# A minibinder and its variants against a bacterial cupin

A proline lies between two lysines in the binding site of this bacterial cupin, in a loop that also presents a histidine. Neighboring strands contribute a mixture of aliphatic and charged side chains.

Target sequence: MLQKLKEIKPKEIIEGYFGKFFHGRNMTIAFWNVKKNSKIPKHNHVHEQCLYVKKGSFKLIMDGKTMKVNENELVFIPSKKPHAGVAITDCELIDIFSPNRTEYSNS

Starting binder, 82 residues: NLPPKPLTRRQRRRARRARRIARRALRRARRRARRGAPNPIAVATLIDLLLAVLADIDETLASGRADPTELQVFLDWVEAQQ

Predicted complex (target, then binder):
Amino acid sequence: MLQKLKEIKPKEIIEGYFGKFFHGRNMTIAFWNVKKNSKIPKHNHVHEQCLYVKKGSFKLIMDGKTMKVNENELVFIPSKKPHAGVAITDCELIDIFSPNRTEYSNS
Amino acid sequence: NLPPKPLTRRQRRRARRARRIARRALRRARRRARRGAPNPIAVATLIDLLLAVLADIDETLASGRADPTELQVFLDWVEAQQ
């Protein structure tokens, strides 16, 4: 089934994080617009996550390391791995989660 | 990888204040959830993050040690919740 992102209304899930979501049975894709300097504190979740930076630069903090994830770069975040983040610039991010994150869909 | 470092007195005081802020923010978020917030997913996400931050603050205060970068991010984030 074709999905057109511009037809999906974004939701602000965390301050400065505006998301559009697509859910399969076994995965979720999140398309984020993130304002510069928006932060997400250290947390974890059962989902494996791939974080891809389509535009901008994002600072990922994981395993006591700070990683600058630049445009066209991707980071894999294992299940339950604690991580935190800061948008260095305005960002366009794509997250892929497995299993699906249905909490983003049920509204 | 930098190892966790002992908290300074200023960092400890800041962390205790952040704990109070996060507890207040958590109470507000739970009230919003009970009232049926217009964006229930955002409220549920906020509650989950506040609980994670409170657990991290408690661990940090109990151990007396923290990764400085992680500490800065969650302190800054919590203080913005005032």
């Amino acid at each position: 089934m074709l999905q057109k992102l511009k037809e999906i209304k974004p939701k602000e899930i965390i301050e400065g994080y505006f998301g559009k979501f697509f859910h399969g049975r076994n995965m979720t894709i999140a398309f984020w617009n993130v304002k510069k300097n928006s932060k997400i504190p250290k947390h974890n979740h059962v989902h494996e996550q791939c974080l891809y930076v389509k535009k901008g630069s994002f600072k990922l903090i994981m395993d006591g390391k700070t990683m600058k994830v630049n445009e066209n770069e991707l980071v894999f975040i294992p299940s339950k791995k604690p991580h935190a983040g800061v948008a260095i610039t305005d960002c366009e991010l794509i997250d892929i989660f497995s299993p699906n994150r249905t909490e983003y869909s049920n509204s | 990888n930098l190892p966790p470092k002992p908290l300074t007195r200023r960092q400890r005081r800041r962390a205790r204040r952040a704990r109070r802020i996060a507890r207040r923010a958590l109470r507000r978020a739970r009230r919003r959830a009970r009232r049926g917030a217009p964006n229930p997913i955002a409220v549920a996400t906020l509650i989950d993050l506040l609980l994670a931050v409170l657990a991290d603050i408690d661990e940090t205060l109990a151990s007396g040690r923290a990764d400085p970068t992680e500490l800065q991010v969650f302190l800054d984030w919590v203080e913005a919740q005032q």

The proline, target Pro41, meets Leu49 and Val53 from helix 2 of the binder and Trp77 from helix 3. All structures and effects of sequence changes described here come from computational prediction, not measurement. Each trial makes one or more replacements in the best binder so far, called the reference, and is compared with it.

## 1. p.Ile41Leu

The replacement p.Ile41Leu in helix 2 leaves predicted binding essentially unchanged. Leucine keeps the contacts of isoleucine with target Ile13, Glu103 and Tyr104 but loses the one with Asn106. The patch appears to accept either branching pattern, and the reference retains Ile41.

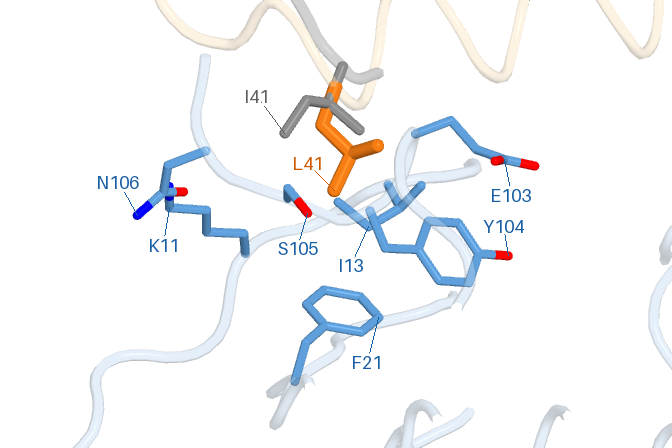
Binder p.Ile41Leu, with the old side chain in gray, the new in orange, and target residues including Ile13, Glu103, Tyr104 and Asn106 in blue. Each close-up shows one of several predicted models, with close polar atoms joined by dashes; the text follows the consensus of the predictions, so the two can differ.

## 2. p.Glu70Thr

In helix 3, p.Glu70Thr is predicted to weaken binding. Glu70 forms a salt bridge with target Lys42 and rests against Ile61, whereas the variant cannot be placed reliably. Threonine is uncharged and may also be too short to compensate through packing. Glu70 stays.

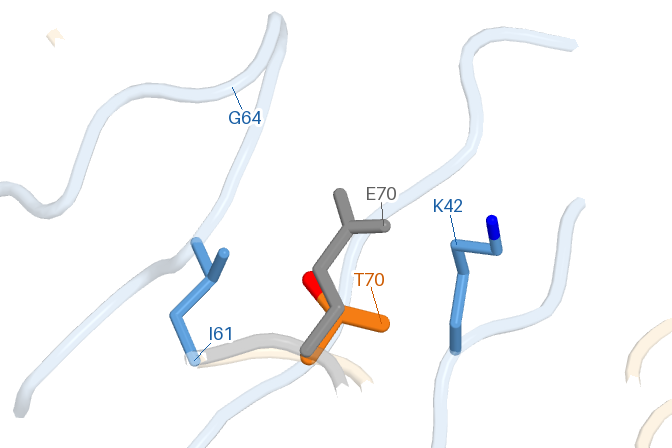
Binder p.Glu70Thr beside target Lys42, Ile61 and Gly64.

## 3. p.Leu49Phe

The replacement p.Leu49Phe is predicted to be severely damaging. Leu49 projects from helix 2 into a largely nonpolar pocket formed by target Ile14, Ile40, Pro41 and His43. No dependable arrangement emerges with phenylalanine, suggesting that its larger, rigid ring does not fit. The reference is unchanged.

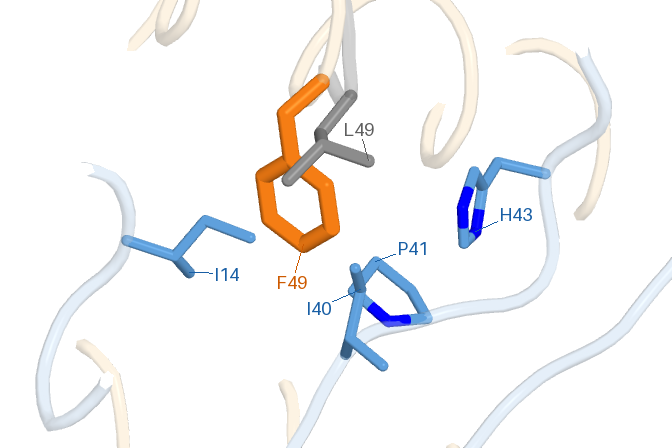
Binder p.Leu49Phe, laid onto the reference pose, among target Ile14, Ile40, Pro41 and His43.

## 4. p.Val53Ile

With p.Val53Ile, predicted binding is sharply reduced. Val53, a helical turn from Leu49, lies against target Pro41, and the variant's position on the target is uncertain. Isoleucine adds only a methylene group, so the fit against the proline ring may leave little spare room. Valine is retained.

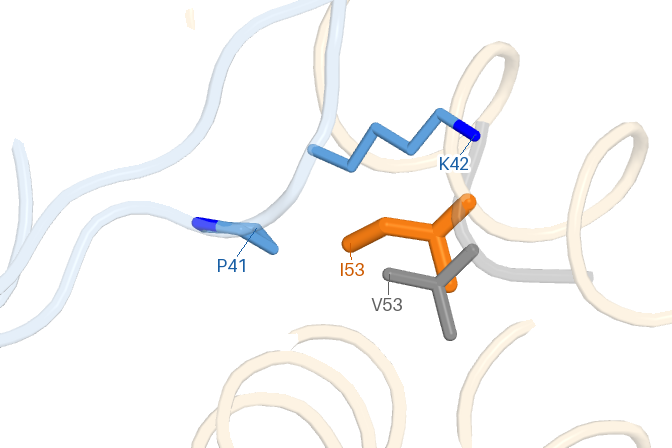
Binder p.Val53Ile next to target Pro41 and Lys42.

## 5. p.Thr69Glu

The helix 3 replacement p.Thr69Glu is predicted to strengthen binding greatly. Threonine touches target Ile61, and glutamate preserves that contact while reaching Lys59 to form a salt bridge. Binder Glu70 also gains packing against target Lys42. A longer, acidic side chain plausibly suits a strand that offers both hydrocarbon and positive charge. This variant becomes the reference.

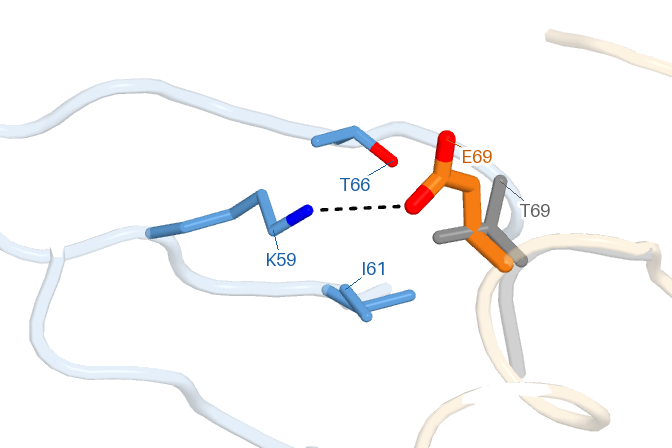
Binder p.Thr69Glu with target Lys59, Ile61 and Thr66.

## 6. p.Glu70Ile

At the adjacent position, p.Glu70Ile is predicted to be tolerated. The salt bridge to target Lys42 disappears, but isoleucine still lies against Lys42 and Ile61. Nonpolar bulk may therefore substitute for charge, although the contrast with threonine is imperfect because that variant lacks Glu69. The reference keeps Glu70.

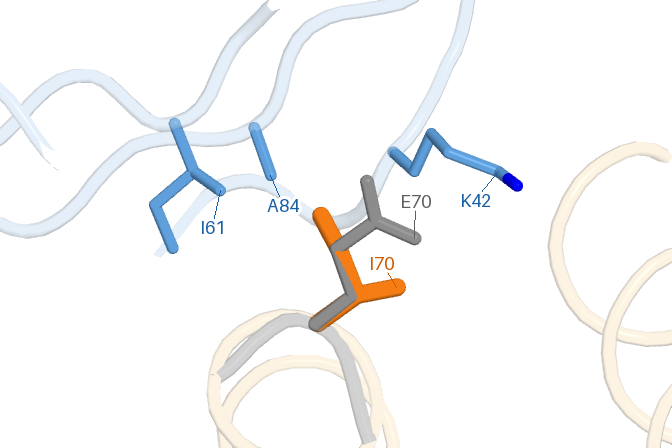
Binder p.Glu70Ile near target Lys42, Ile61 and Ala84.

## 7. p.Ala42Leu

In helix 2, p.Ala42Leu is predicted to destabilize the complex markedly. The methyl group of Ala42 touches target Ile13, while the leucine variant has no well-defined placement. A branched, wholly nonpolar side chain may sit poorly here, but the contacts do not establish the cause. The replacement is not kept.

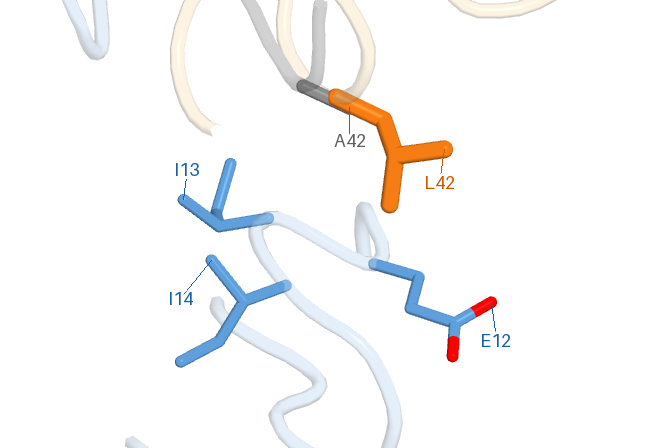
Binder p.Ala42Leu facing target Glu12, Ile13 and Ile14.

## 8. p.Ala52Gln

The p.Ala52Gln variant outperforms the reference in silico. Like alanine, glutamine at this helix 2 position contacts target His43, but its amide also hydrogen bonds to the backbone of Asn44. This added hold on the loop appears to outweigh the loss of a salt bridge between binder Asp56 and target Lys42. Gln52 is carried forward.

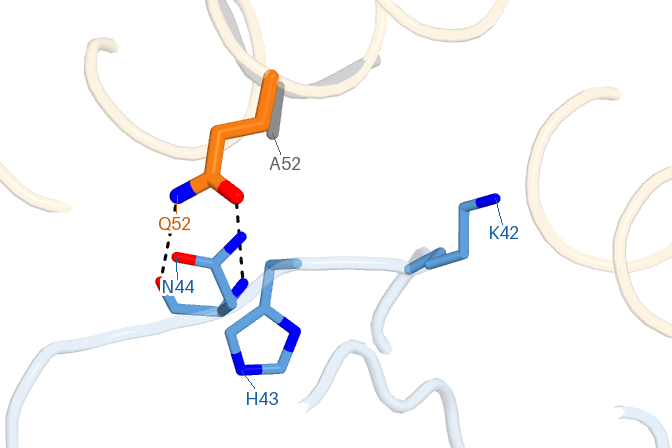
Binder p.Ala52Gln alongside target Lys42, His43 and Asn44.

## 9. p.Leu2Arg

In the binder's N-terminal loop, p.Leu2Arg is predicted to be advantageous. Leucine only grazes target Gly64. Arginine lies along Gly64 and Lys65, makes a backbone-to-backbone hydrogen bond with Gly64, and hydrogen bonds to Thr66. Meanwhile, binder Glu69 leaves target Ile61 to touch and hydrogen bond with Thr66. The long polar side chain probably helps fasten the loop to this edge of the site, and Arg2 joins the reference.

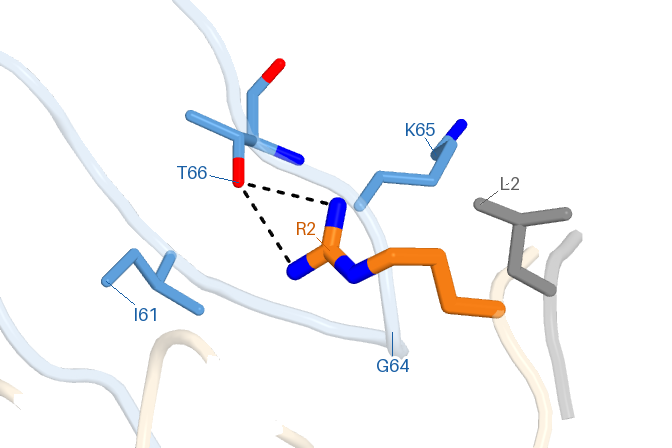
Binder p.Leu2Arg with target Ile61, Gly64, Lys65 and Thr66.

## 10. p.Ala42Arg, p.Asp56Thr and p.Phe74Leu

Together, p.Ala42Arg, p.Asp56Thr and p.Phe74Leu improve predicted binding. Arg42 maintains the contact with target Ile13 and adds both packing and a salt bridge with Glu12. Binder positions 56 (helix 2) and 74 (helix 3) only skim target Lys42 and Pro41, respectively, before and after. Elsewhere, binder Ile41 gains contact with target Ser105, and binder Leu49 loses contact with target Ile40.

The salt bridge is a plausible contributor, but the effects of the replacements cannot be separated. Since arginine is accommodated, size alone is unlikely to explain the result with Leu42. All three replacements are carried forward.

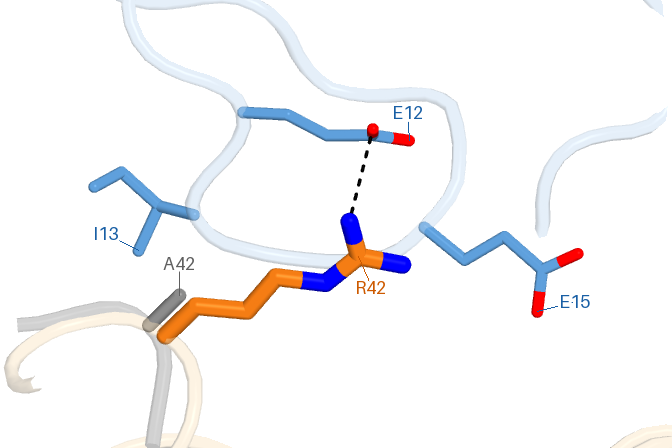
Binder p.Ala42Arg facing target Glu12, Ile13 and Glu15.

## 11. p.Glu70Met

Predicted binding is about the same with p.Glu70Met. Methionine gives up the salt bridge, stays against target Lys42 and Ile61, and extends to His83 and Ala84. Binder Glu69 loses its packing against target Thr66. As with isoleucine, nonpolar contact seems to offset the missing charge without surpassing it, so Glu70 remains.

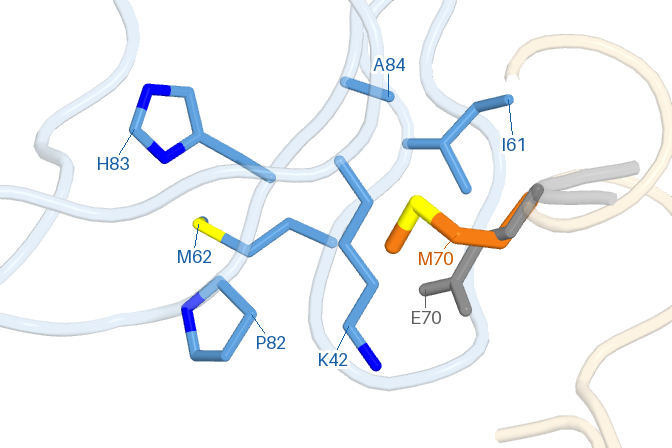
Binder p.Glu70Met among target residues including Lys42, Ile61, His83 and Ala84.

## 12. p.Leu51Glu, p.Ile57Ala and p.Trp77Phe

The combination of p.Leu51Glu, p.Ile57Ala and p.Trp77Phe is predicted to be tolerated. Positions 51 and 57 in helix 2 make no persistent target contact in either form. In helix 3, the smaller ring of Phe77 still meets target Pro41 but no longer reaches Lys39, while binder Leu49 regains target Ile40. Small opposing effects could be hidden in the combination, and none of the replacements is kept.

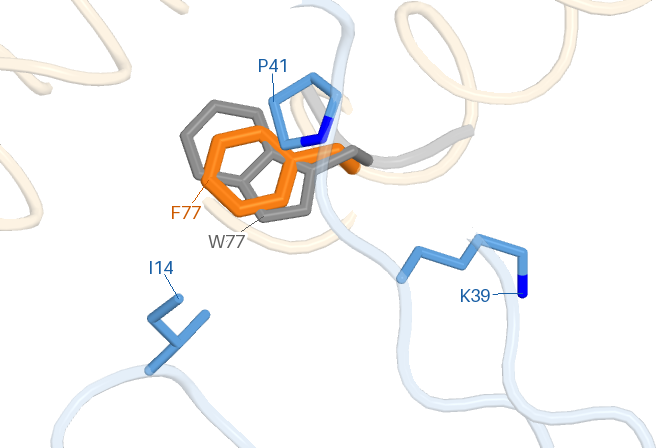
Binder p.Trp77Phe near target Ile14, Lys39 and Pro41.

## 13. p.Arg42Lys

The p.Arg42Lys variant performs on a par with the reference in silico. Lysine reproduces the packing against target Glu12 and Ile13 and the salt bridge with Glu12, and it also pairs with Glu15. Either long, basic side chain appears to suit this acidic stretch, with no evident gain from the extra pairing. Arg42 is retained.

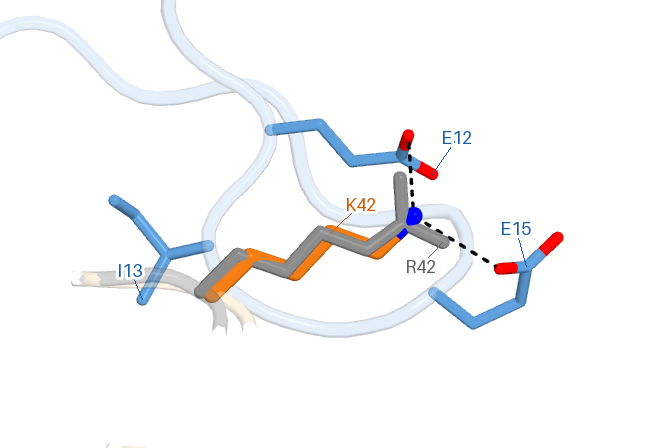
Binder p.Arg42Lys beside target Glu12, Ile13 and Glu15.

## 14. p.Leu49Asn, p.Glu70Gln and p.Leu74Val

Combining p.Leu49Asn, p.Glu70Gln and p.Leu74Val is predicted to weaken binding severely. In the reference, Leu49 sits among target Ile14, Pro41 and His43, Glu70 engages target Lys42 and Ile61, and Leu74 brushes target Pro41. The variant yields no trustworthy placement. A polar amide in the leucine pocket is a likely liability, particularly as position 70 can tolerate losing its charge, but no replacement is isolated here. The reference stands.

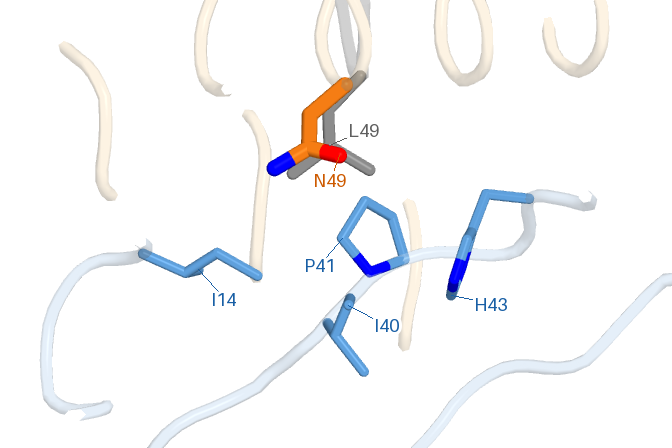
Binder p.Leu49Asn, laid onto the reference pose, among target Ile14, Ile40, Pro41 and His43.

## 15. p.Trp77Tyr

The replacement p.Trp77Tyr has little effect on predicted binding. Like phenylalanine, tyrosine keeps the contact with target Pro41 and loses that with Lys39. Aromatic rings commonly stack well against proline, and a single ring may be sufficient here. Trp77 stays.

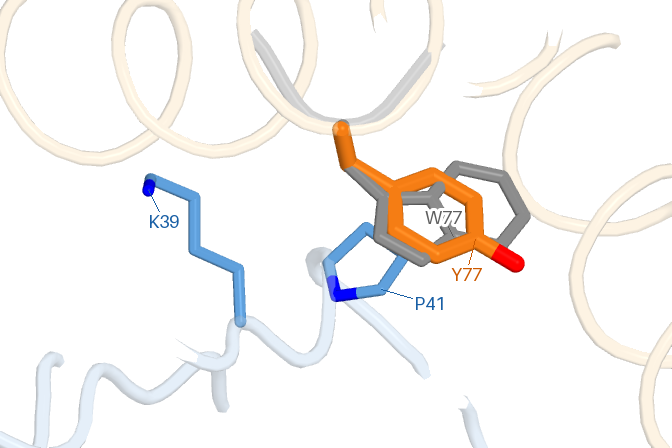
Binder p.Trp77Tyr with target Lys39 and Pro41.

## 16. p.Asp76Leu

In helix 3, p.Asp76Leu is predicted to be neutral. Both side chains rest against target Lys39. Aspartate forms no salt bridge with it in the model, which may explain why the charge is dispensable. The reference keeps Asp76.

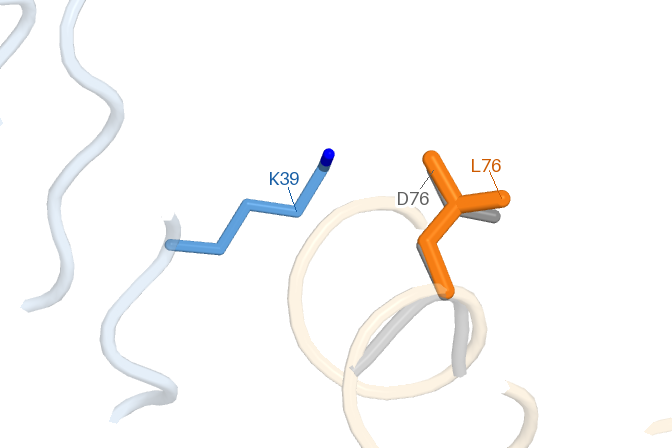
Binder p.Asp76Leu next to target Lys39.

## 17. p.Ser63Gly

With p.Ser63Gly, predicted binding is effectively unchanged. Neither residue at this helix 2 position has a lasting contact with the target, so any flexibility added by glycine seems to matter little at the interface. Ser63 is retained.

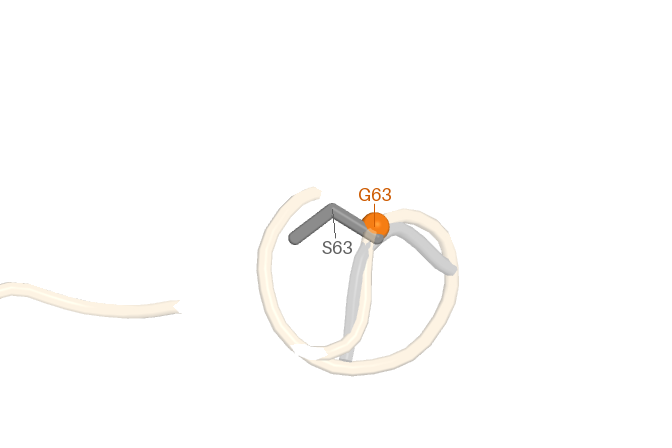
Binder p.Ser63Gly, with no target residue close enough to be drawn.

## The final design

The best design is the reference established in trial 10, which far outperforms the starting binder in silico and has a confidently predicted interface. It carries p.Leu2Arg, p.Ala42Arg, p.Ala52Gln, p.Asp56Thr, p.Thr69Glu and p.Phe74Leu.

Final sequence: NRPPKPLTRRQRRRARRARRIARRALRRARRRARRGAPNPIRVATLIDLLLQVLATIDETLASGRADPEELQVLLDWVEAQQ

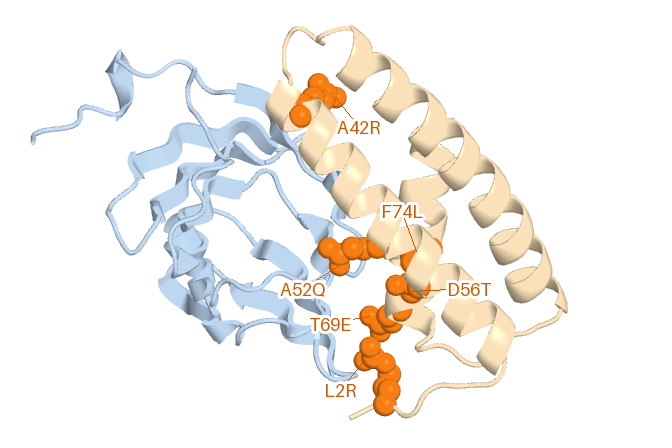
The whole final complex, with the target in pale blue, the binder in pale orange, and side chains that differ from the start as orange spheres.

## What this target wants from a binder

The predictions favor a closely fitted nonpolar center. Binder Leu49 occupies the pocket of target Ile14, Pro41 and His43, while Val53 and an aromatic residue at binder position 77 flank the proline. Binder Ile41 and Thr45 extend the packing to target Ile13, and binder Val73 covers target Val86.

Around this center, the predictions favor long polar side chains that reach specific partners. Binder Glu69 brings the largest predicted gain, initially pairing with target Lys59, although in the final model it engages Thr66 instead. Binder Gln52 reaches the backbone of target Asn44, and binder Arg2 holds target Gly64 to Thr66. Arginine or lysine at binder position 42 complements target Glu12, though the benefit is seen only alongside other replacements. Binder position 70 accepts glutamate, isoleucine or methionine, each able to span target Lys42 and Ile61.

The predictions disfavor enlarging the binder's central residues to Phe49 or Ile53, placing leucine at position 42, shortening position 70 to threonine and, less certainly, making position 49 polar.